# Nanobody side chains at the surface of FliS

The binder covers a largely helical surface of FliS, a flagellar export chaperone from Tatumella. This surface combines nonpolar helix faces with a loop that carries a tryptophan and several acidic residues. The binder is a 120-residue nanobody with three binding loops, CDR1 to CDR3. All structures and binding effects described here come from computation, and none has been observed experimentally.

Target sequence: MKSMTGANAYATISVESAVLSASQSQLTTLLFEGALNALAQARLYIDDGNIKGKGPALSRAMNIIENGLKGPLLEWREDPLAAQLISLYDYMVFRLLQASLHNDAAAVSEAERLLKDITSGWKQSLQLPSGQEGSL

Starting nanobody: QVQLVESGGGLVQAGGSLRLSCAASGSVSNILAMGWYRQAPGKQREVVATSFGGVFTSYADSVKGRFTISRDNDKNTVDLQMNNLKPEDTADYYCRALVVESIFGFSDYWGQGTQVTVSS

Here is the predicted structure of the unmutated complex.
């Protein structure tokens, strides 16, 4: 049986490969999941006092949030929902910078919780029946 | 490339209803969001309603409770059901789509518009 460490390394490589072959719906889902994975890794590294692992994990999460998730919304910022999501992503990055400066796992957990809520809403929307739109 | 075609505009009396539809064609599997904008004569274009992935929806305050956006991800269409129309809703209505082109590449597309006129 392969170790969980091997599974994490495999998952990182798989995300990059899957993005190259994915449809639009899969692309955004992979970005959400990649950011959540990086946040979970960063939280564990902070808890373990692993400074070498913490920085890259936080940087990967912030890069996905800023460039993969927030970036497309910037052209739509006059929309109230897009503006709210932009502000929320900016807040997450601010909290992650604080986590990096102060080794604050609680700040990572807060960003992780917020991103999980957005991810859940996105995944739910992908399951809507053809021809109809559900509500949350 | 994505192309957006609106339909369903026209003339309606105040209190009436219209349903606008926007069909996306081309590279449509990569649409992150679709929405409706409007521009009244002499005014700036404004957002009316948007749908991110079908579940995340938003509305301008002036249309809440009267307009409903709905998205069909399989057909890549977005509809705007407009009820209890008012003369203030008179405008050109435009469909907009936000498209993911690559891992960090995004494009913004607009339709040609459809005219809605609400007579008093």
């Amino acid at each position: 049986m392969k170790s969980m460490t091997g599974a994490n390394a495999y998952a990182t490589i798989s995300v990059e490969s899957a993005v190259l072959s994915a449809s639009q719906s899969q692309l955004t889902t992979l970005l959400f999941e990649g950011a959540l994975n990086a946040l979970a890794q960063a939280r564990l590294y902070i808890d373990d006092g692993n400074i070498k692992g913490k920085g890259p994990a936080l940087s990967r999460a912030m890069n996905i949030i800023e460039n993969g998730l927030k970036g497309p919304l910037l052209e739509w910022r006059e929309d109230p929902l897009a503006a709210q999501l932009i502000s929320l992503y900016d807040y997450m990055v601010f909290r992650l910078l604080q986590a990096s400066l102060h080794n604050d796992a609680a700040a990572v957990s807060e960003a992780e919780r917020l991103l999980k809520d957005i991810t859940s809403g996105w995944k739910q929307s992908l399951q809507l029946p053809s021809g109809q739109e559900g509500s949350l | 490339q994505v192309q957006l075609v609106e339909s369903g505009g026209g003339l309606v009396q105040a209190g009436g209803s219209l349903r606008l539809s926007c069909a996306a064609s081309g590279s449509v599997s990569n649409i992150l969001a679709m929405g409706w904008y409007r521009q009244a004569p002499g005014k700036q274009r404004e957002v009316v309603a948007t749908s991110f992935g079908g579940v995340f929806t938003s509305y301008a305050d002036s249309v809440k409770g009267r307009f409903t956006i709905s998205r069909d991800n399989d057909k890549n269409t977005v509809d705007l059901q407009m009820n209890n129309l008012k003369p203030e809703d008179t405008a050109d209505y435009y469909c907009r789509a936000l498209v993911v082109e690559s891992i960090f590449g995004f494009s913004d597309y607009w339709g040609q518009g459809t005219q809605v006129t609400v007579s008093s």

Residues are numbered sequentially along each chain, without an antibody numbering scheme. Replacements are always in the binder. Each variant is made from and compared with the reference, the best design up to that point, which is initially the starting nanobody.

## The helix faces and the acidic loop

V100I adds a carbon to a CDR3 valine that rests against target Leu27. The replacement probably impairs binding severely. The variant has no reliable bound model, and the original contact does not explain why so small a change is this costly.

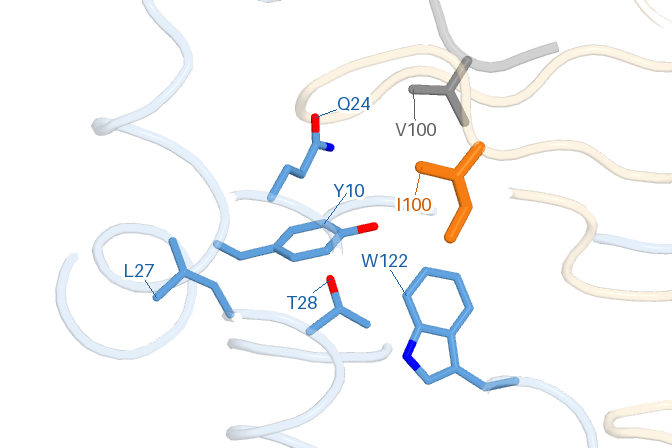
V100I is shown near target Gln24, Leu27 and Thr28, with the old side chain gray, the new one orange and target residues blue. These views use one predicted model apiece and draw its polar contacts as dashes; the text follows the consensus of the predictions, so the two can differ.

V55S and F104N are made together. In CDR2, Val55 lies against target Gln124, Ser125 and Leu128, while Phe104 in CDR3 covers target Asn67 and Gly68. As a result of the pair, much predicted affinity is lost. No dependable complex emerges. Both replacements trade nonpolar surface for a smaller polar group, so either could weaken packing.

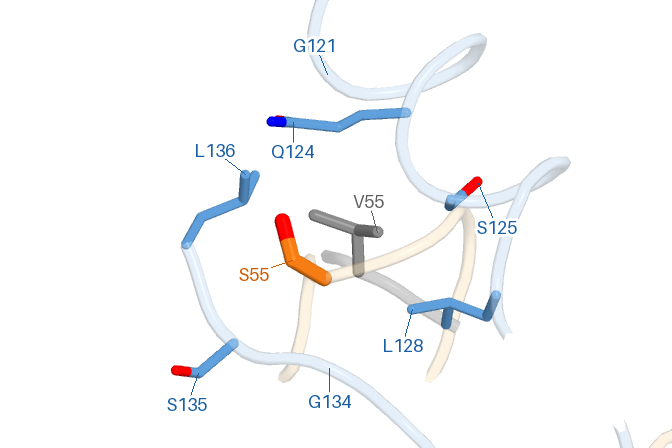
V55S, overlaid on the reference pose, is shown with target Gln124, Ser125 and Leu128.

L98F puts an aromatic ring in place of the CDR3 leucine that contacts target Pro72 and Trp76. The computed verdict is greatly reduced binding. The variant cannot be placed with confidence, perhaps because a broad, rigid ring does not fit between the two target rings as leucine does.

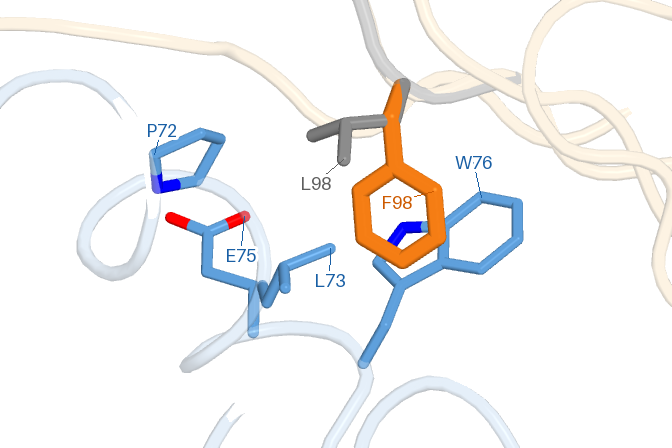
L98F, overlaid on the reference pose, is shown with target Pro72 and Trp76.

F106V shrinks the CDR3 side chain that lies over target Gly71 and Pro72. It probably weakens binding a great deal, and the bound position becomes uncertain. Glycine leaves a helix backbone exposed for a flat ring to cover, and valine may be too short to do so.

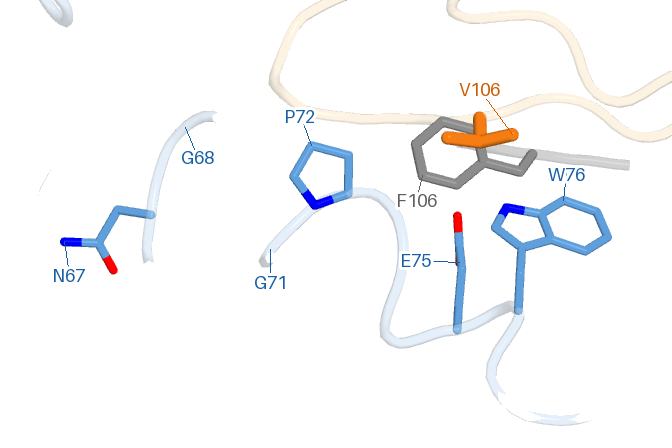
F106V is shown with target Gly71 and Pro72.

S29T alters a CDR1 serine that grazes target Gln24 and Ser25. It comes with R96Y in CDR3, where the arginine hydrogen-bonds to the backbone of target Glu75, leans on Trp76 and forms a salt bridge with Glu78. With these replacements, modelled affinity falls steeply. No credible pose remains. Removing a positive charge beside the acidic loop is a plausible cause, though the two effects cannot be separated.

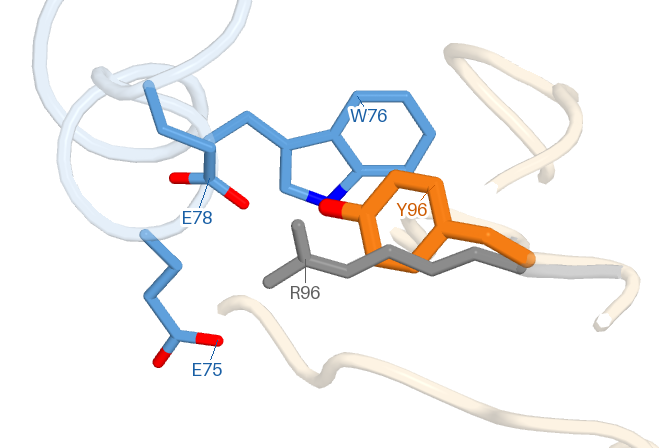
R96Y, overlaid on the reference pose, is shown with target Glu75, Trp76 and Glu78.

M34Y replaces a CDR1 methionine that has only marginal contact with target Trp76. The prediction is much poorer binding, without a well-defined complex. This position usually points into a nanobody's core, so a bulky ring may disturb the support for the binding loops.

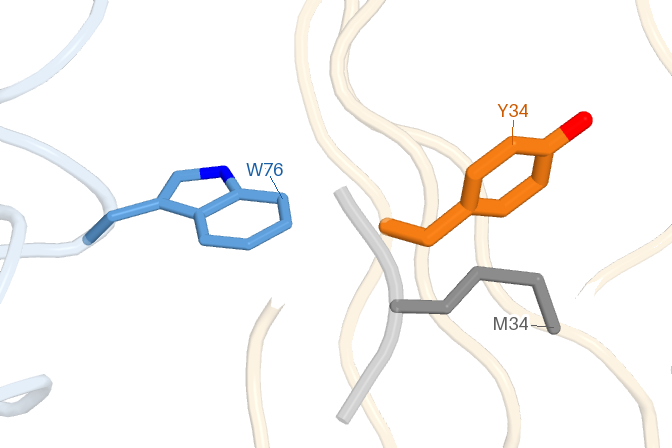
M34Y is shown with target Trp76.

F56Y adds a hydroxyl to the CDR2 ring that touches target Leu81 and Gly121, and L98K puts a charge on the side chain facing target Pro72 and Trp76. Together they probably impair binding heavily. The binder finds no convincing placement. Each brings a polar group into a nonpolar contact, where shedding water may be costly.

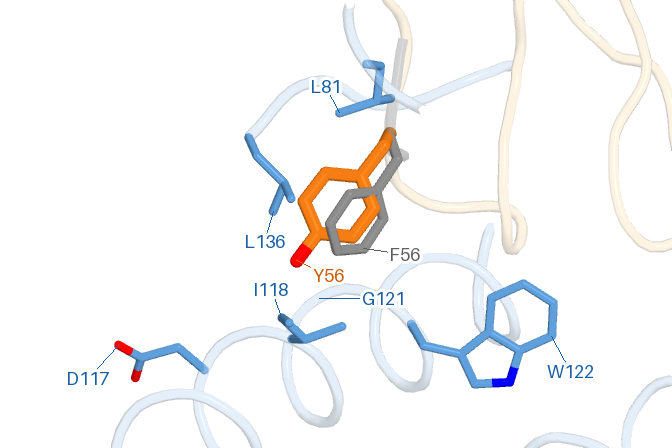
F56Y, overlaid on the reference pose, is shown with target Leu81 and Gly121.

M34F and A97L enlarge binder Met34 and Ala97, both at the fringe of target Trp76. As a result, expected affinity drops sharply. The complex is again poorly defined. Such faint contacts explain little, and crowding within the nanobody is one possibility.

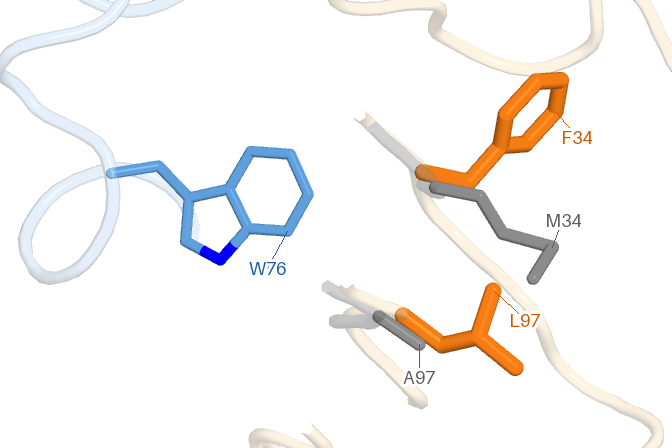
M34F and A97L, overlaid on the reference pose, are shown with target Trp76.

G54Y adds a side chain in CDR2, where the glycine only skirts target Ser125, Leu128, Glu133 and Gly134. F106W accompanies it, enlarging the ring over target Gly71 and Pro72. The computed verdict is greatly improved binding, and this variant becomes the reference.

Tyr54 now lies against target Ser125 and Leu126, and Trp106 keeps the contacts of the phenylalanine. Elsewhere, binder Phe52 reaches target Asp79, Ile103 reaches target Leu31, and Phe56 gains target Ser125 while leaving Leu81. Binder Leu32 loses target Pro72, and the backbone of Gly53 loses its hydrogen bond to target Ser125. The larger rings likely bury more helix surface, but neither can be credited alone.

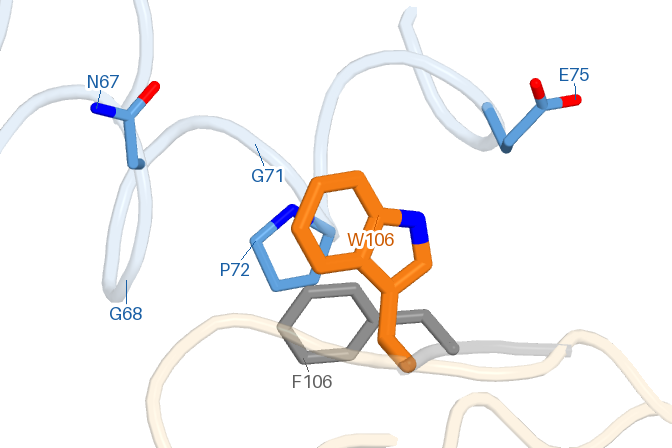
F106W is shown with target Gly71, Pro72 and Glu75.

## Around target Leu81 and Trp76

S58Q lengthens a CDR2 serine that, in this reference, sits only loosely against target Asp79, Pro80 and Leu81. It probably damages binding badly, leaving no trustworthy pose. The site may have room only for a short polar side chain, despite the light contact.

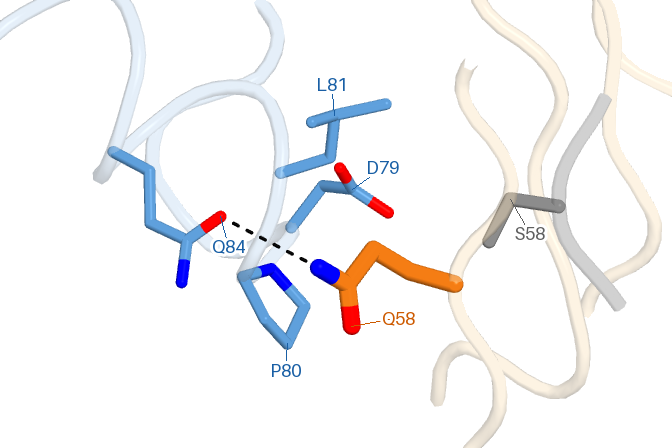
S58Q is shown with target Asp79, Pro80 and Leu81.

F56L replaces the CDR2 ring that now meets target Gly121 and Ser125. As a result, predicted affinity is gained, and F56L is carried forward. Leu56 restores contact with target Leu81, and its backbone hydrogen-bonds to target Ser125, as the backbones of binder Phe52 and Tyr54 now also do. Framework Tyr37 gains contact with target Glu78. The smaller side chain seems to let CDR2 settle closer to the helix.

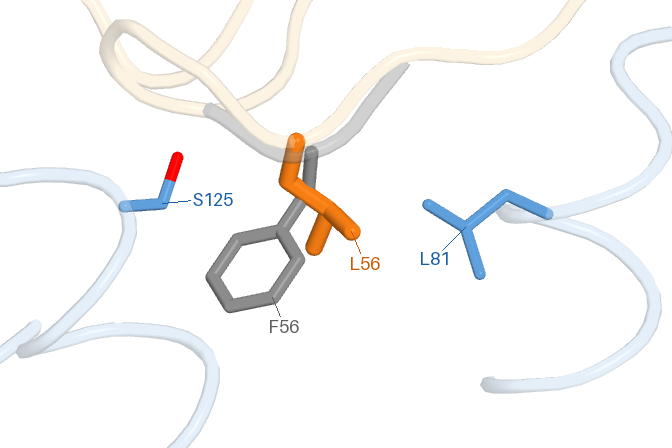
F56L is shown with target Leu81 and Ser125, with the old binder overlaid on the new pose.

M34F is next made alone, with binder Met34 still just brushing target Trp76. The modelled verdict is much weaker binding. Phe34 makes no better contact, and CDR1 rearranges: Ser29 loses its backbone hydrogen bond to target Gln26, while Asn30 gives up its hydrogen bond and packing with target Leu27 and touches Gln24 instead. An aromatic ring here appears to act indirectly by displacing the loop, which would fit both earlier variants at this position.

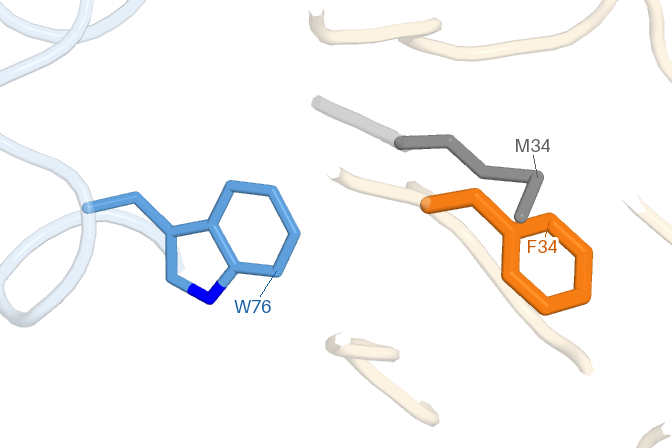
M34F is shown with target Trp76.

L56I changes the branching of the leucine that contacts target Leu81 and bonds through its backbone to Ser125. R96S, made with it, shortens the arginine that engages target Glu75, Trp76 and Glu78. The pair probably impairs binding severely, and no reliable complex is found. Serine lacks the reach and charge of arginine, although isoleucine could also hinder the close approach of CDR2.

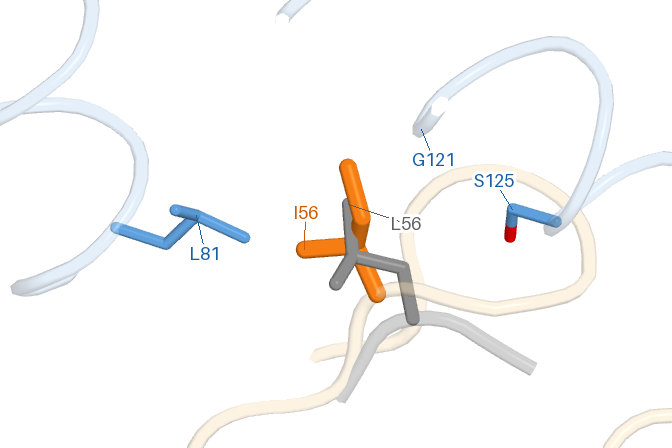
L56I, overlaid on the reference pose, is shown with target Leu81, Gly121 and Ser125.

## Around target Leu27 and its neighboring helices

V100I returns, this time with I103L, also in CDR3. Val100 contacts target Leu27, and Ile103 lies against target Val15, Glu16 and Val19. With both replacements, computed affinity rises, and the variant becomes the reference.

Ile100 spans target Leu27 and Pro72, while Leu103 packs against target Leu31. Binder Ser58 gains a hydrogen bond to the backbone of target Leu81, although Ser29 loses its bond to target Gln26 and Phe104 leaves target Asn63. The aliphatic side chains plausibly fit the nonpolar surface between the helices more closely. Since V100I alone fares poorly in the starting design, its effect seems to depend on Leu103 or on the replacements adopted since.

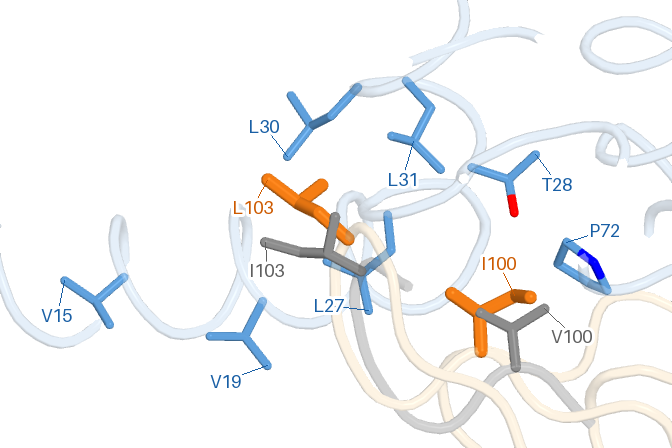
I103L and V100I are shown with target Val15, Val19, Leu27, Leu31 and Pro72.

N30V replaces the CDR1 asparagine that rests on target Leu27 and hydrogen-bonds to its backbone. D108N simultaneously neutralizes a CDR3 aspartate bonded to target Trp76. The predicted verdict is reduced binding. Val30 shifts to target Gln24 and Ser25, Asn108 bonds to both target Glu75 and Trp76, and binder Arg96 gains a salt bridge with target Glu75. These gains may not offset the lost hold on Leu27, as a valine side chain cannot hydrogen-bond.

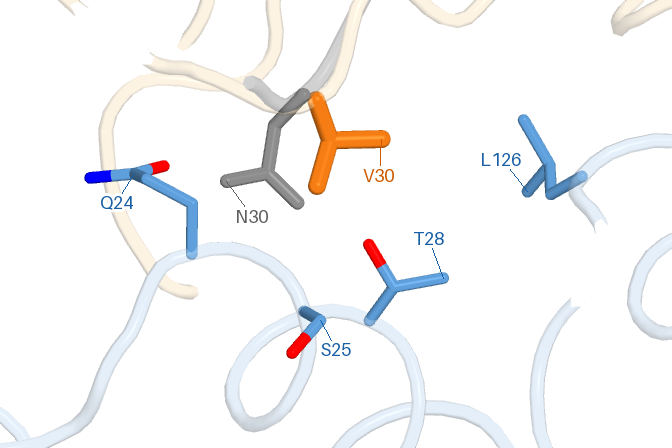
N30V is shown with target Gln24 and Ser25, with the old binder overlaid on the new pose.

R96H replaces the arginine that bonds to the backbone of target Glu75 and lies along Trp76, while I100M replaces the isoleucine on target Leu27 and Pro72. Together they probably weaken binding greatly. The bound arrangement is uncertain. Histidine is shorter than arginine and mostly neutral, and methionine is more flexible than isoleucine, so either might loosen CDR3.

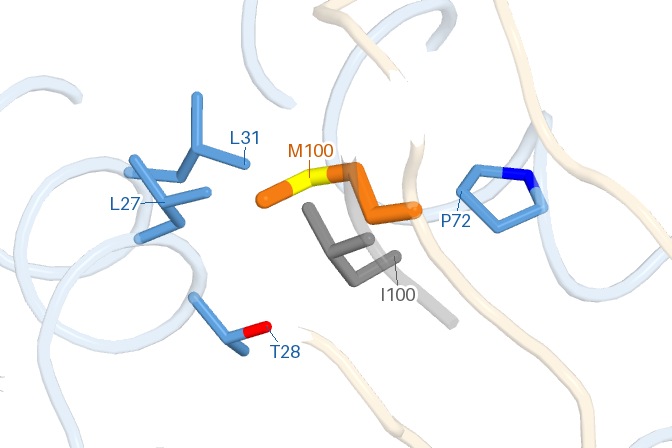
I100M, overlaid on the reference pose, is shown with target Leu27, Leu31 and Pro72.

I100L reshapes that same contact with target Leu27 and Pro72. It is paired with F104L, which removes a ring spread across target Leu31, Ile64, Asn67 and Gly68. As a result, much of the expected affinity is lost, with no convincing model of the complex. Both side chains remain hydrophobic, which suggests that shape or size matters at one or both sites.

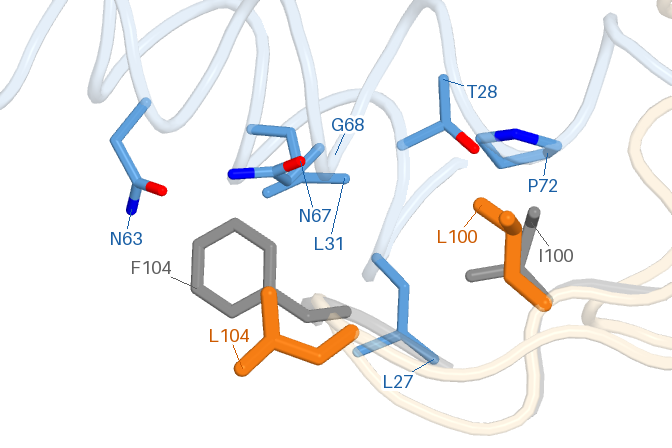
F104L and I100L, overlaid on the reference pose, are shown with target Leu27, Leu31, Asn67, Gly68 and Pro72.

N30A trims the asparagine bonded to the backbone of target Leu27. F52Y adds a hydroxyl to binder Phe52, which contacts target Asp79, Leu81 and Ala82 and bonds through its backbone to Ser125. The computed verdict is far weaker binding. Ala30 touches only target Gln24. Tyr52 hydrogen-bonds to target Asp79 and keeps Leu81, but loses Ala82, and the backbone bonds from binder positions 52 and 56 to target Ser125 disappear. The hydroxyl may pull CDR2 out of place, though the loss at position 30 could matter as well.

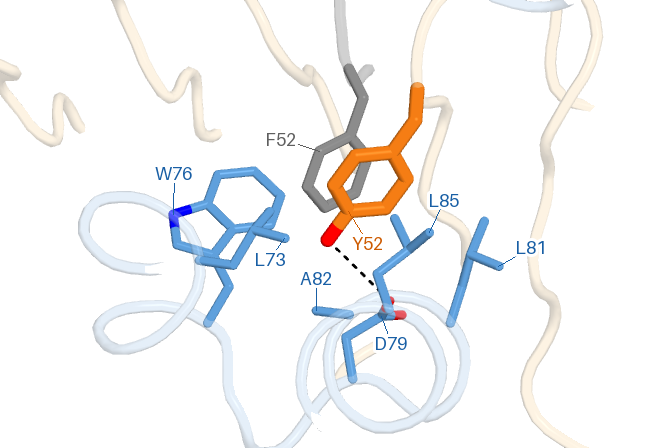
F52Y is shown with target Asp79, Leu81 and Ala82.

## The resulting interface

The best design carries G54Y, F56L, V100I, I103L and F106W. It is predicted to bind far better than the starting nanobody, and its interface is modelled with confidence.

Final nanobody: QVQLVESGGGLVQAGGSLRLSCAASGSVSNILAMGWYRQAPGKQREVVATSFGYVLTSYADSVKGRFTISRDNDKNTVDLQMNNLKPEDTADYYCRALVIESLFGWSDYWGQGTQVTVSS

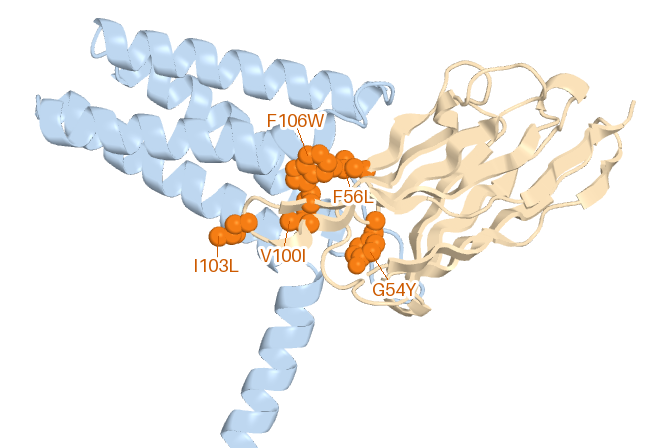
The whole final complex is shown with the target pale blue, the binder pale orange and the side chains that differ from the start as orange spheres.

## What FliS favors in a binder

The predictions favor closely fitted nonpolar side chains in CDR3. Binder Leu98 sits against target Pro72 and Trp76, Ile100 bridges target Leu27 and Pro72, and Leu103 meets target Leu31. Broad rings at binder positions 104 and 106 suit the helix surface around target Gly68 and Gly71.

In CDR2, the favored combination is Phe52 and Leu56 against target Leu81, with Tyr54 and Val55 along target Ser125 and Leu128. This lets the loop's backbone hydrogen-bond to target Ser125. Polar contacts complete the interface: binder Thr50 and Ser58 bond to target Asp79, Arg96 to the backbone of target Glu75, Asp108 to target Trp76, and Asn30 to the backbone of target Leu27. The case for Arg96 and Asn30 rests on their contacts and on paired replacements only.

The predictions argue against aromatic rings at binder positions 34 and 98, a small side chain such as valine at 106, and a longer one such as glutamine at 58. Less directly, they disfavor adding polar groups to the nonpolar contacts. A new hydrogen bond is not enough when it comes at the expense of existing ones, and even a conservative replacement needs to be judged alongside the rest of the design.